Biochemist: The target comes from the Streptococcus Tn5252 relaxase and may be a single domain of it.

Target sequence: MIELSNTNKQYQEIKDELVLEIAEIDMKLEETQEKIATLNKMAEVLINLKSEDEIGRKLARYDFSKLNLTESTSLENVNEEIRVLQENLDYYLYEFEKRAIRLEIFVSTLNMEKMFS

Starting minibinder, 68 residues: SPTLRELARELSSLIDQYLDAKVRRKEIRERRAAGLPGGDEADDEAFAALQVELARQIIEVRAQIRAL

A model of the two together, with the target as the first chain:
């Protein structure tokens, strides 16, 4: 009786830990995606500041001030940071896949156990 | 005798190794198809053998978990 109850608590704890690992990676995925979205917006503004279109330049100057960009912000550096973050995104997607498979296999092992033993 | 926590940790490690080997095999086959270095069939076969052995160990660890 005590042994069975303690075993069920251990199963639930381990399952909960696996779920938390997935949630942590999901938070890093979301953070990385948000950083990329912000940098893409910055890159668009930097391109449009040099546009031949007068309306485009006016809108870009407004967005420039809203994003707190400076004269030292270069398009080359923004694009390089995007590239690095895209590599990080690929890494987190693979880590997420591995953790999802770990959880699936652990849960399926528990669900098939004990019925006939 | 191993605890449930020890077995779960081992299971997770085996799954990681299995999936990493699968990725390596995909990379080798892509390089071979492209005519690039690192497409050796012998390396692909070695990773295939590793996957088979890891699958056996996964089955065994799952059986040990079910026996608890």
């Amino acid at each position: 009786m005590i042994e069975l109850s303690n075993t069920n608590k251990q199963y639930q704890e381990i399952k909960d830990e696996l779920v938390l690992e997935i949630a942590e990676i999901d938070m890093k995925l979301e953070e990385t995606q948000e950083k990329i979205a912000t940098l893409n917006k910055m890159a668009e503004v930097l391109i449009n500041l040099k546009s031949e279109d007068e309306i485009g330049r006016k809108l870009a100057r407004y967005d420039f001030s809203k994003l707190n960009l400076t004269e030292s912000t270069s398009l080359e550096n923004v694009n390089e940071e995007i590239r690095v973050l895209q590599e990080n995104l690929d890494y987190y997607l693979y880590e997420f896949e591995k953790r999802a498979i770990r959880l699936e296999i652990f849960v399926s092992t528990l669900n098939m156990e004990k019925m006939f033993s | 005798s191993p605890t449930l926590r020890e077995l779960a940790r081992e299971l997770s490690s085996l799954i990681d190794q299995y999936l990493d080997a699968k990725v390596r095999r995909k990379e080798i086959r892509e390089r071979r198809a492209a005519g690039l270095p690192g497409g050796d069939e012998a390396d692909d076969e070695a990773f295939a053998a590793l996957q088979v052995e890891l699958a056996r160990q996964i089955i065994e660890v799952r059986a040990q978990i079910r026996a608890l």

Where does the binder sit?

Structural biologist: Its two helices lie against a helical surface of the target that mixes hydrophobic and charged side chains. Every structure and binding effect here is computed, with none measured.

Biochemist: The first candidate is p.Arg66Gln. Binder Arg66, on helix 2, only grazes target Thr109, Met112 and Glu113. Would it bind more weakly than the start, or more strongly?

Structural biologist: Far more weakly, by prediction. No reliable pose emerges, which such marginal contacts don't explain. The start remains the parent sequence, our best so far.

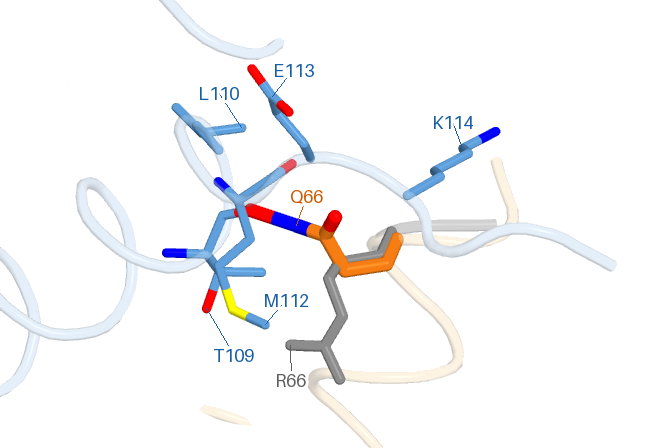
Close-up of p.Arg66Gln, with the old side chain gray, the new one orange and target residues, including Thr109, Met112 and Glu113, blue. Dashes in these pictures mark polar contacts in a single prediction; the description keeps to bonds found in a majority of the models.

Biochemist: Binder Ile65, on helix 2, rests against target Thr109. Does p.Ile65Met improve binding?

Structural biologist: Yes, a predicted improvement, and it joins the parent sequence. Methionine keeps Thr109 and adds target Phe106 and Leu110, while binder Leu4 also gains Leu110. Its long, flexible side chain probably fills this hydrophobic patch better.

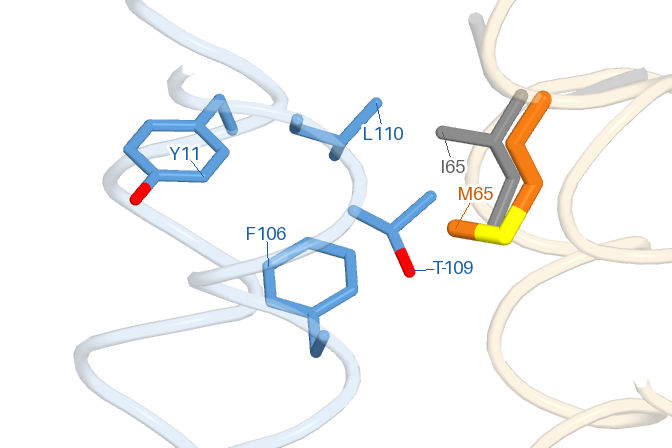
p.Ile65Met beside target Tyr11, Phe106, Thr109 and Leu110.

Biochemist: Binder Arg5, on helix 1, forms salt bridges with target Glu13 and Glu17 and touches Ile14. How does p.Arg5Tyr fare?

Structural biologist: Much worse in the model, with no dependable placement. Tyrosine is uncharged, so it presumably leaves both glutamates without their positive partner.

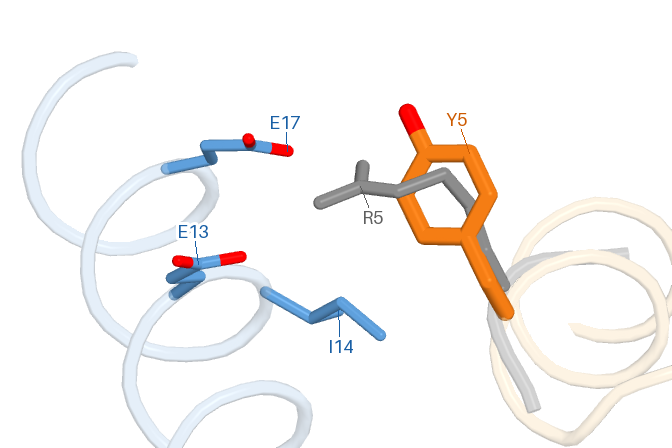
p.Arg5Tyr overlaid on the parent pose, near target Glu13, Ile14 and Glu17.

Biochemist: Binder Leu11, on helix 1, lies against target Ile105. Characterise the outcome of p.Leu11His.

Structural biologist: Severely impaired predicted binding, without a convincing complex. A polar ring is probably a poor partner for isoleucine's hydrocarbon side chain.

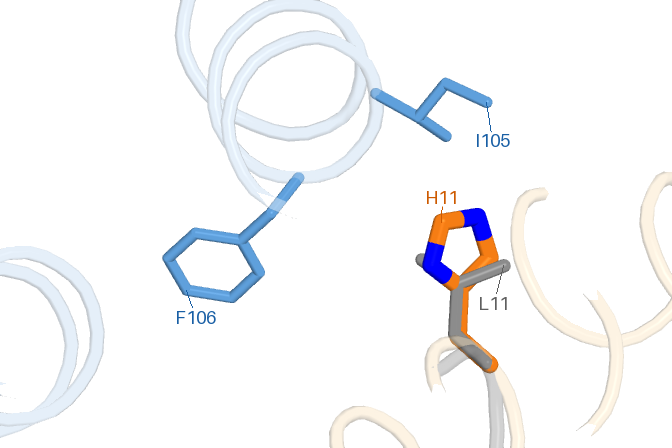
p.Leu11His overlaid on the parent pose, near target Ile105 and Phe106.

Biochemist: Binder Asp16, on helix 1, makes a salt bridge with target Arg102. With p.Asp16Leu, would binding get stronger?

Structural biologist: No, it is expected to weaken sharply, and the binder's position becomes uncertain. Leucine cannot pair with arginine's charge, which may account for the loss.

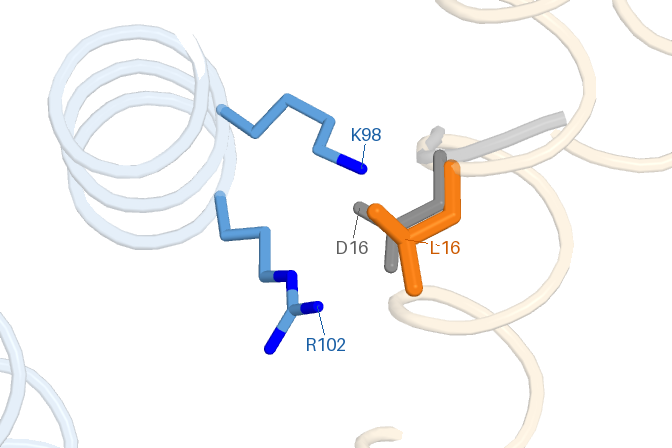
p.Asp16Leu overlaid on the parent pose, near target Lys98 and Arg102.

Biochemist: Back to binder Leu11 and its contact with target Ile105. Would p.Leu11Tyr bind more weakly or more strongly?

Structural biologist: Much more weakly, the prediction suggests, with no settled pose. Tyrosine offers hydrophobic surface, but its large, rigid ring may not fit where leucine does.

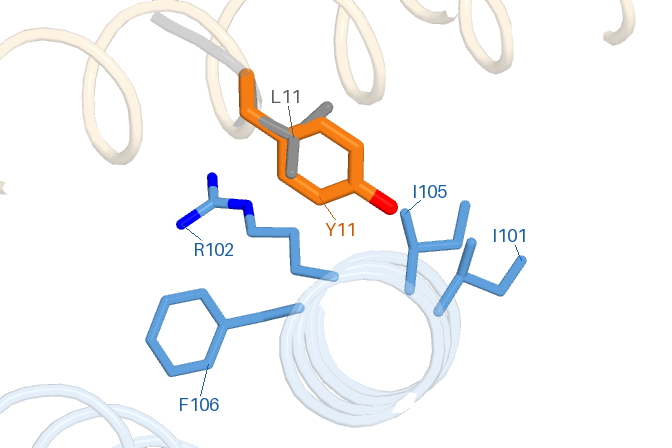
p.Leu11Tyr overlaid on the parent pose, near target Ile101, Arg102, Ile105 and Phe106.

Biochemist: Binder Met65 touches target Phe106, Thr109 and Leu110. Is p.Met65Asp an improvement?

Structural biologist: No, a large predicted regression, and the candidate has no trustworthy pose. Burying a short, charged side chain in that mostly nonpolar patch is probably costly.

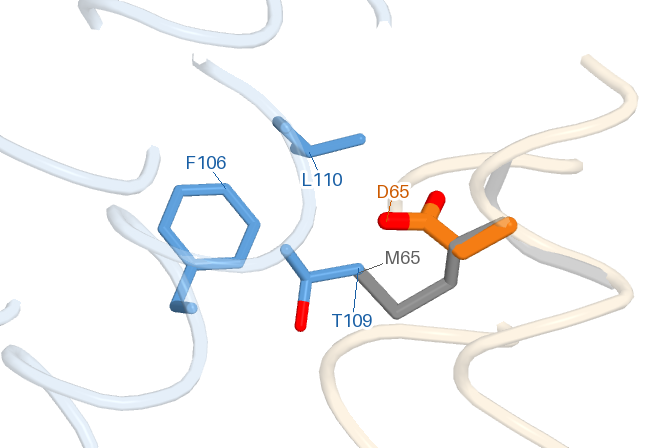
p.Met65Asp overlaid on the parent pose, near target Phe106, Thr109 and Leu110.

Biochemist: The substitution p.Met65Leu replaces the same methionine on that patch. How does it fare against the parent sequence?

Structural biologist: It fares worse, as computed. Leucine retains only target Thr109, and binder Leu4 loses target Leu110. Isoleucine has the same limited contacts, so reach seems to matter as well as hydrophobicity. Met65 stays.

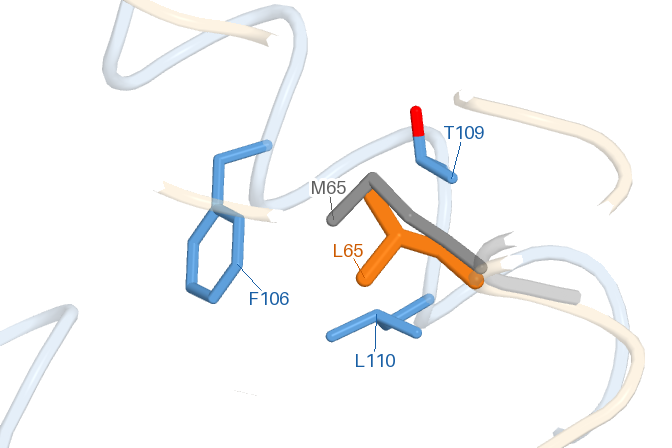
p.Met65Leu beside target Phe106, Thr109 and Leu110.

Biochemist: With Met65 present, binder Arg66 just brushes target Thr109. Characterise p.Arg66Gln in this background.

Structural biologist: Improved predicted binding, so Gln66 enters the parent sequence. It sits against Thr109 and hydrogen-bonds to its backbone, possibly securing the end of helix 2. Only Met65 separates this candidate from the first, so the substitution's effect appears to depend on its neighbour.

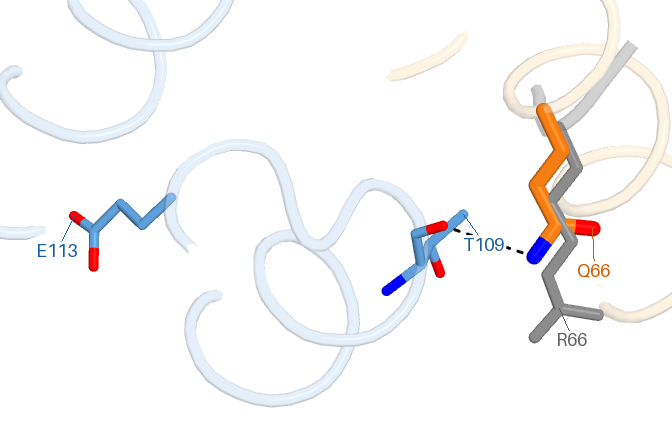
p.Arg66Gln beside target Thr109 and Glu113.

Biochemist: Binder Ile59, on helix 2, has no consistent contact with the target. If the binder carried p.Ile59Asp, would binding strengthen?

Structural biologist: Yes, it is predicted to, and Asp59 is carried forward. The aspartate makes no lasting target contact either, so the interface doesn't explain the gain.

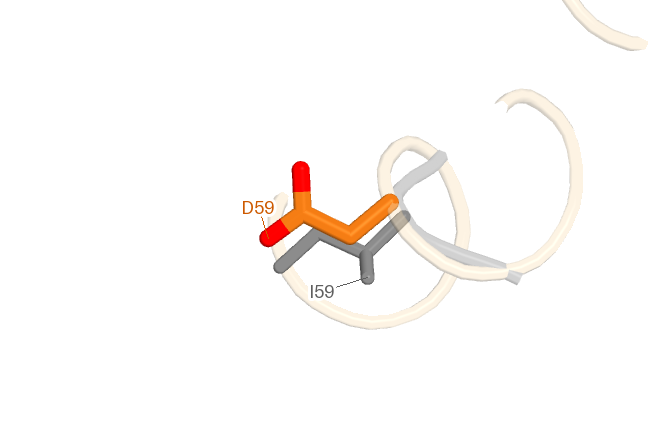
p.Ile59Asp, with no target residue close enough to draw.

Biochemist: Binder Asp20, on helix 1, hydrogen-bonds to target Tyr94 through both backbone and side chain, and forms a salt bridge with target Lys98. Would p.Asp20Val be weaker or stronger?

Structural biologist: Far weaker, as modelled. Valine merely skims Tyr94. Binder Leu19 also loses its backbone hydrogen bond to that tyrosine, and binder Met65 loses target Leu110. The aspartate's polar contacts may help seat the whole binder.

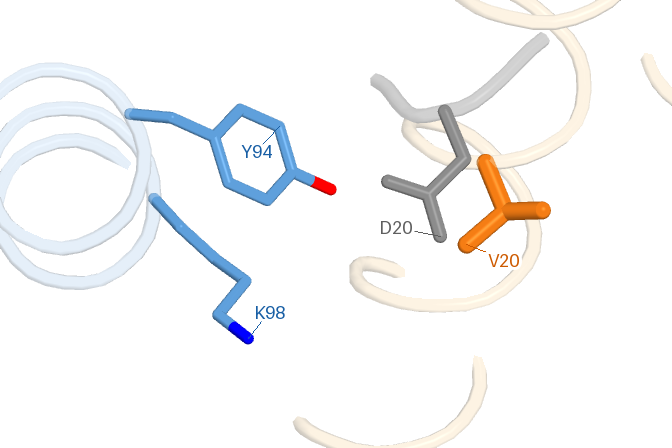
p.Asp20Val beside target Tyr94 and Lys98.

Biochemist: Binder Ala8, on helix 1, nestles against target Ile14 and Phe106. Does p.Ala8Leu represent an improvement?

Structural biologist: No, a steep predicted regression. Although larger, leucine hardly contacts either residue. Binder Leu4 loses target Tyr11, and the salt bridges from binder Arg5 to target Glu13 and binder Asp20 to target Lys98 disappear. The extra bulk probably wedges the helices away from the target.

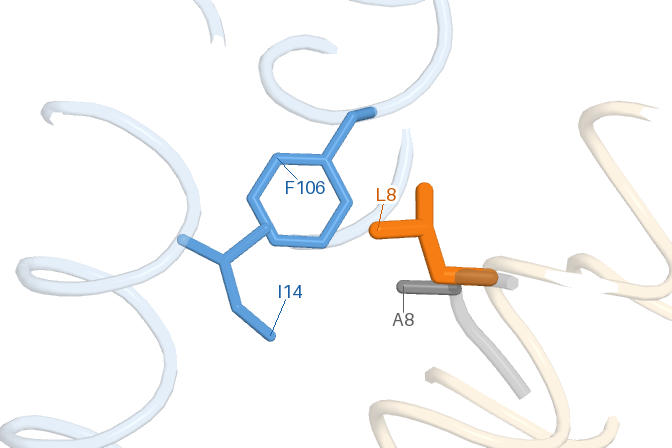
p.Ala8Leu beside target Ile14 and Phe106.

Biochemist: The substitution p.Leu11Val shortens the binder side chain that meets target Ile105. How does this candidate fare?

Structural biologist: Far worse by prediction, with no well-defined complex. Valine may fall short of Ile105, and its branching suits helices less well. Taken with histidine and tyrosine, this suggests the position needs leucine's shape along with its nonpolar character.

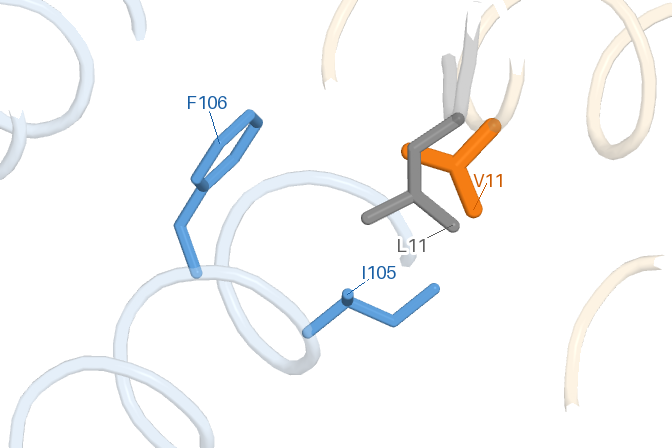
p.Leu11Val beside target Ile105 and Phe106.

Biochemist: Binder Ser12, on helix 1, leans on target Arg102. Characterise the outcome of p.Ser12Ala.

Structural biologist: Essentially unchanged predicted binding. Alanine makes the same contact, so the serine hydroxyl seems to add little. The parent sequence keeps Ser12.

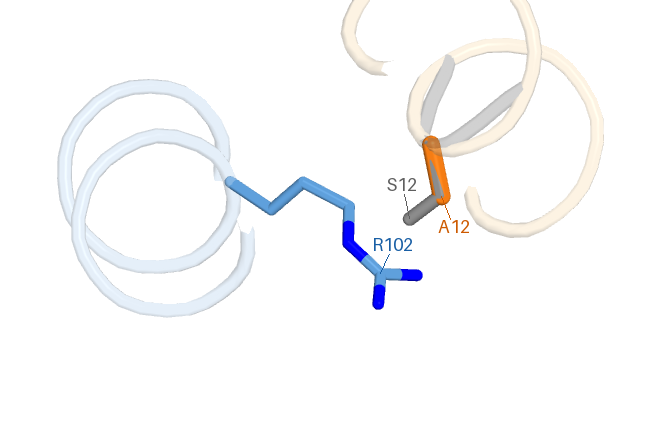
p.Ser12Ala beside target Arg102.

Biochemist: Binder Gln66 touches target Thr109 and hydrogen-bonds to its backbone. Would restoring arginine, p.Gln66Arg, strengthen binding?

Structural biologist: No, it is expected to stay about the same, and Gln66 remains. With Met65 and Asp59 in the binder, arginine makes those same contacts. Glutamine's advantage therefore seems to depend on the surrounding sequence.

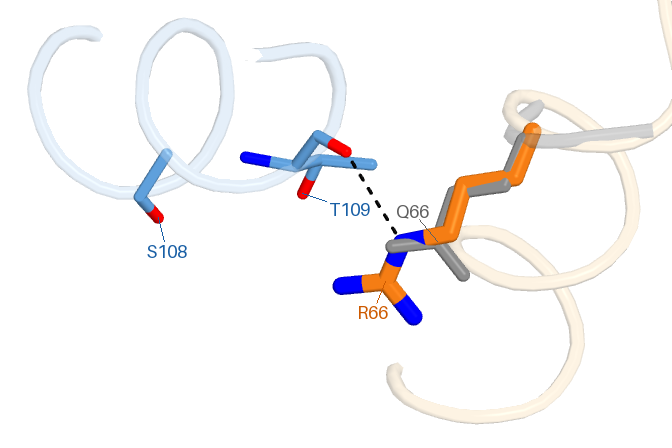
p.Gln66Arg beside target Ser108 and Thr109.

Biochemist: Binder Leu4, early in helix 1, tucks among target Gln10, Tyr11, Ile14 and Leu110. Would p.Leu4Phe bind more weakly or more strongly?

Structural biologist: Much more weakly, according to the model, which cannot place it reliably. The phenyl ring is probably too broad and rigid for that space.

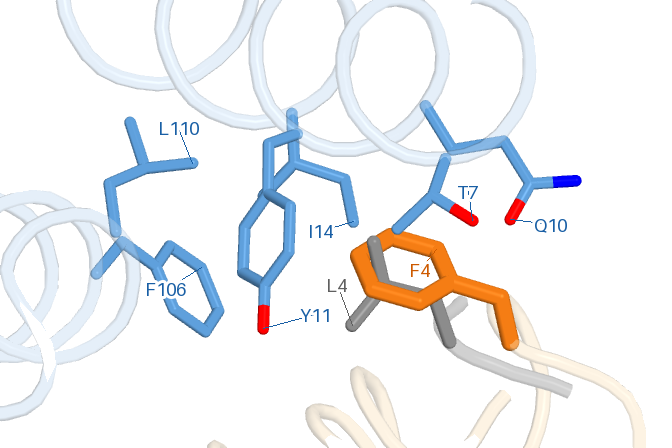
p.Leu4Phe among target residues including Gln10, Tyr11, Ile14 and Leu110.

Biochemist: Return to binder Asp16 and its salt bridge with target Arg102. Is p.Asp16Ser an improvement?

Structural biologist: No, a major computed regression, with the binding mode unresolved. Polar serine does as little to replace aspartate as nonpolar leucine, which points to the negative charge as the likely requirement.

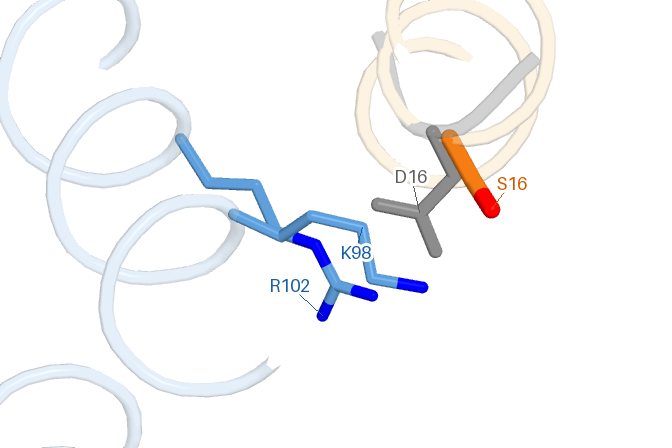
p.Asp16Ser overlaid on the parent pose, near target Lys98 and Arg102.

Biochemist: Which design is best overall?

Structural biologist: The one carrying p.Ile59Asp + p.Ile65Met + p.Arg66Gln. Its predicted binding is far better than the start's, and its interface is modelled with confidence.

Final sequence: SPTLRELARELSSLIDQYLDAKVRRKEIRERRAAGLPGGDEADDEAFAALQVELARQIDEVRAQMQAL

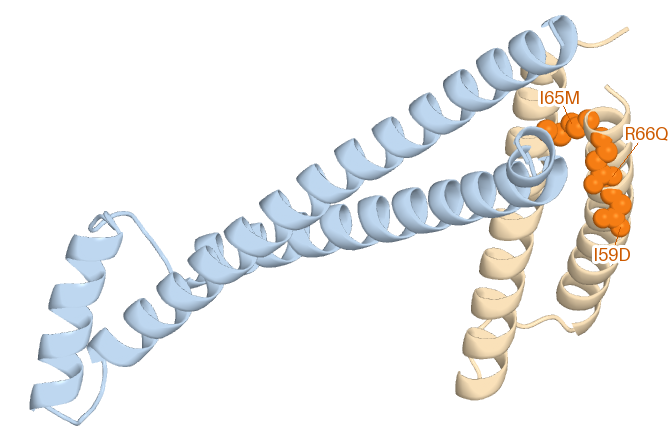
The whole final complex, with the target pale blue, the binder pale orange and side chains that differ from the start as orange spheres.

Biochemist: So what does this target want from a binder?

Structural biologist: The predictions favour closely fitted nonpolar side chains along binder helix 1: Leu4 against target Tyr11, Ile14 and Leu110, a small Ala8 against target Ile14 and Phe106, and Leu11 against target Ile105. They also favour complementary charges, with binder Arg5 facing target Glu13 and Glu17, binder Asp16 facing target Arg102, and binder Asp20 engaging target Lys98 and Tyr94. Binder position 12 accepts serine or alanine.

On helix 2 they favour methionine at 65, which reaches target Phe106 and Leu110. In the final background, glutamine or arginine serves at 66, and Asp59 helps for reasons the contacts don't reveal. Binder Ile15, Leu19, Val23 and Arg62 also line the interface, but no candidate varies them.

They disfavour extra bulk at binder positions 4 and 8, rings or a shorter branch at 11, loss of charge at 5, 16 or 20, and a branched or acidic side chain at 65.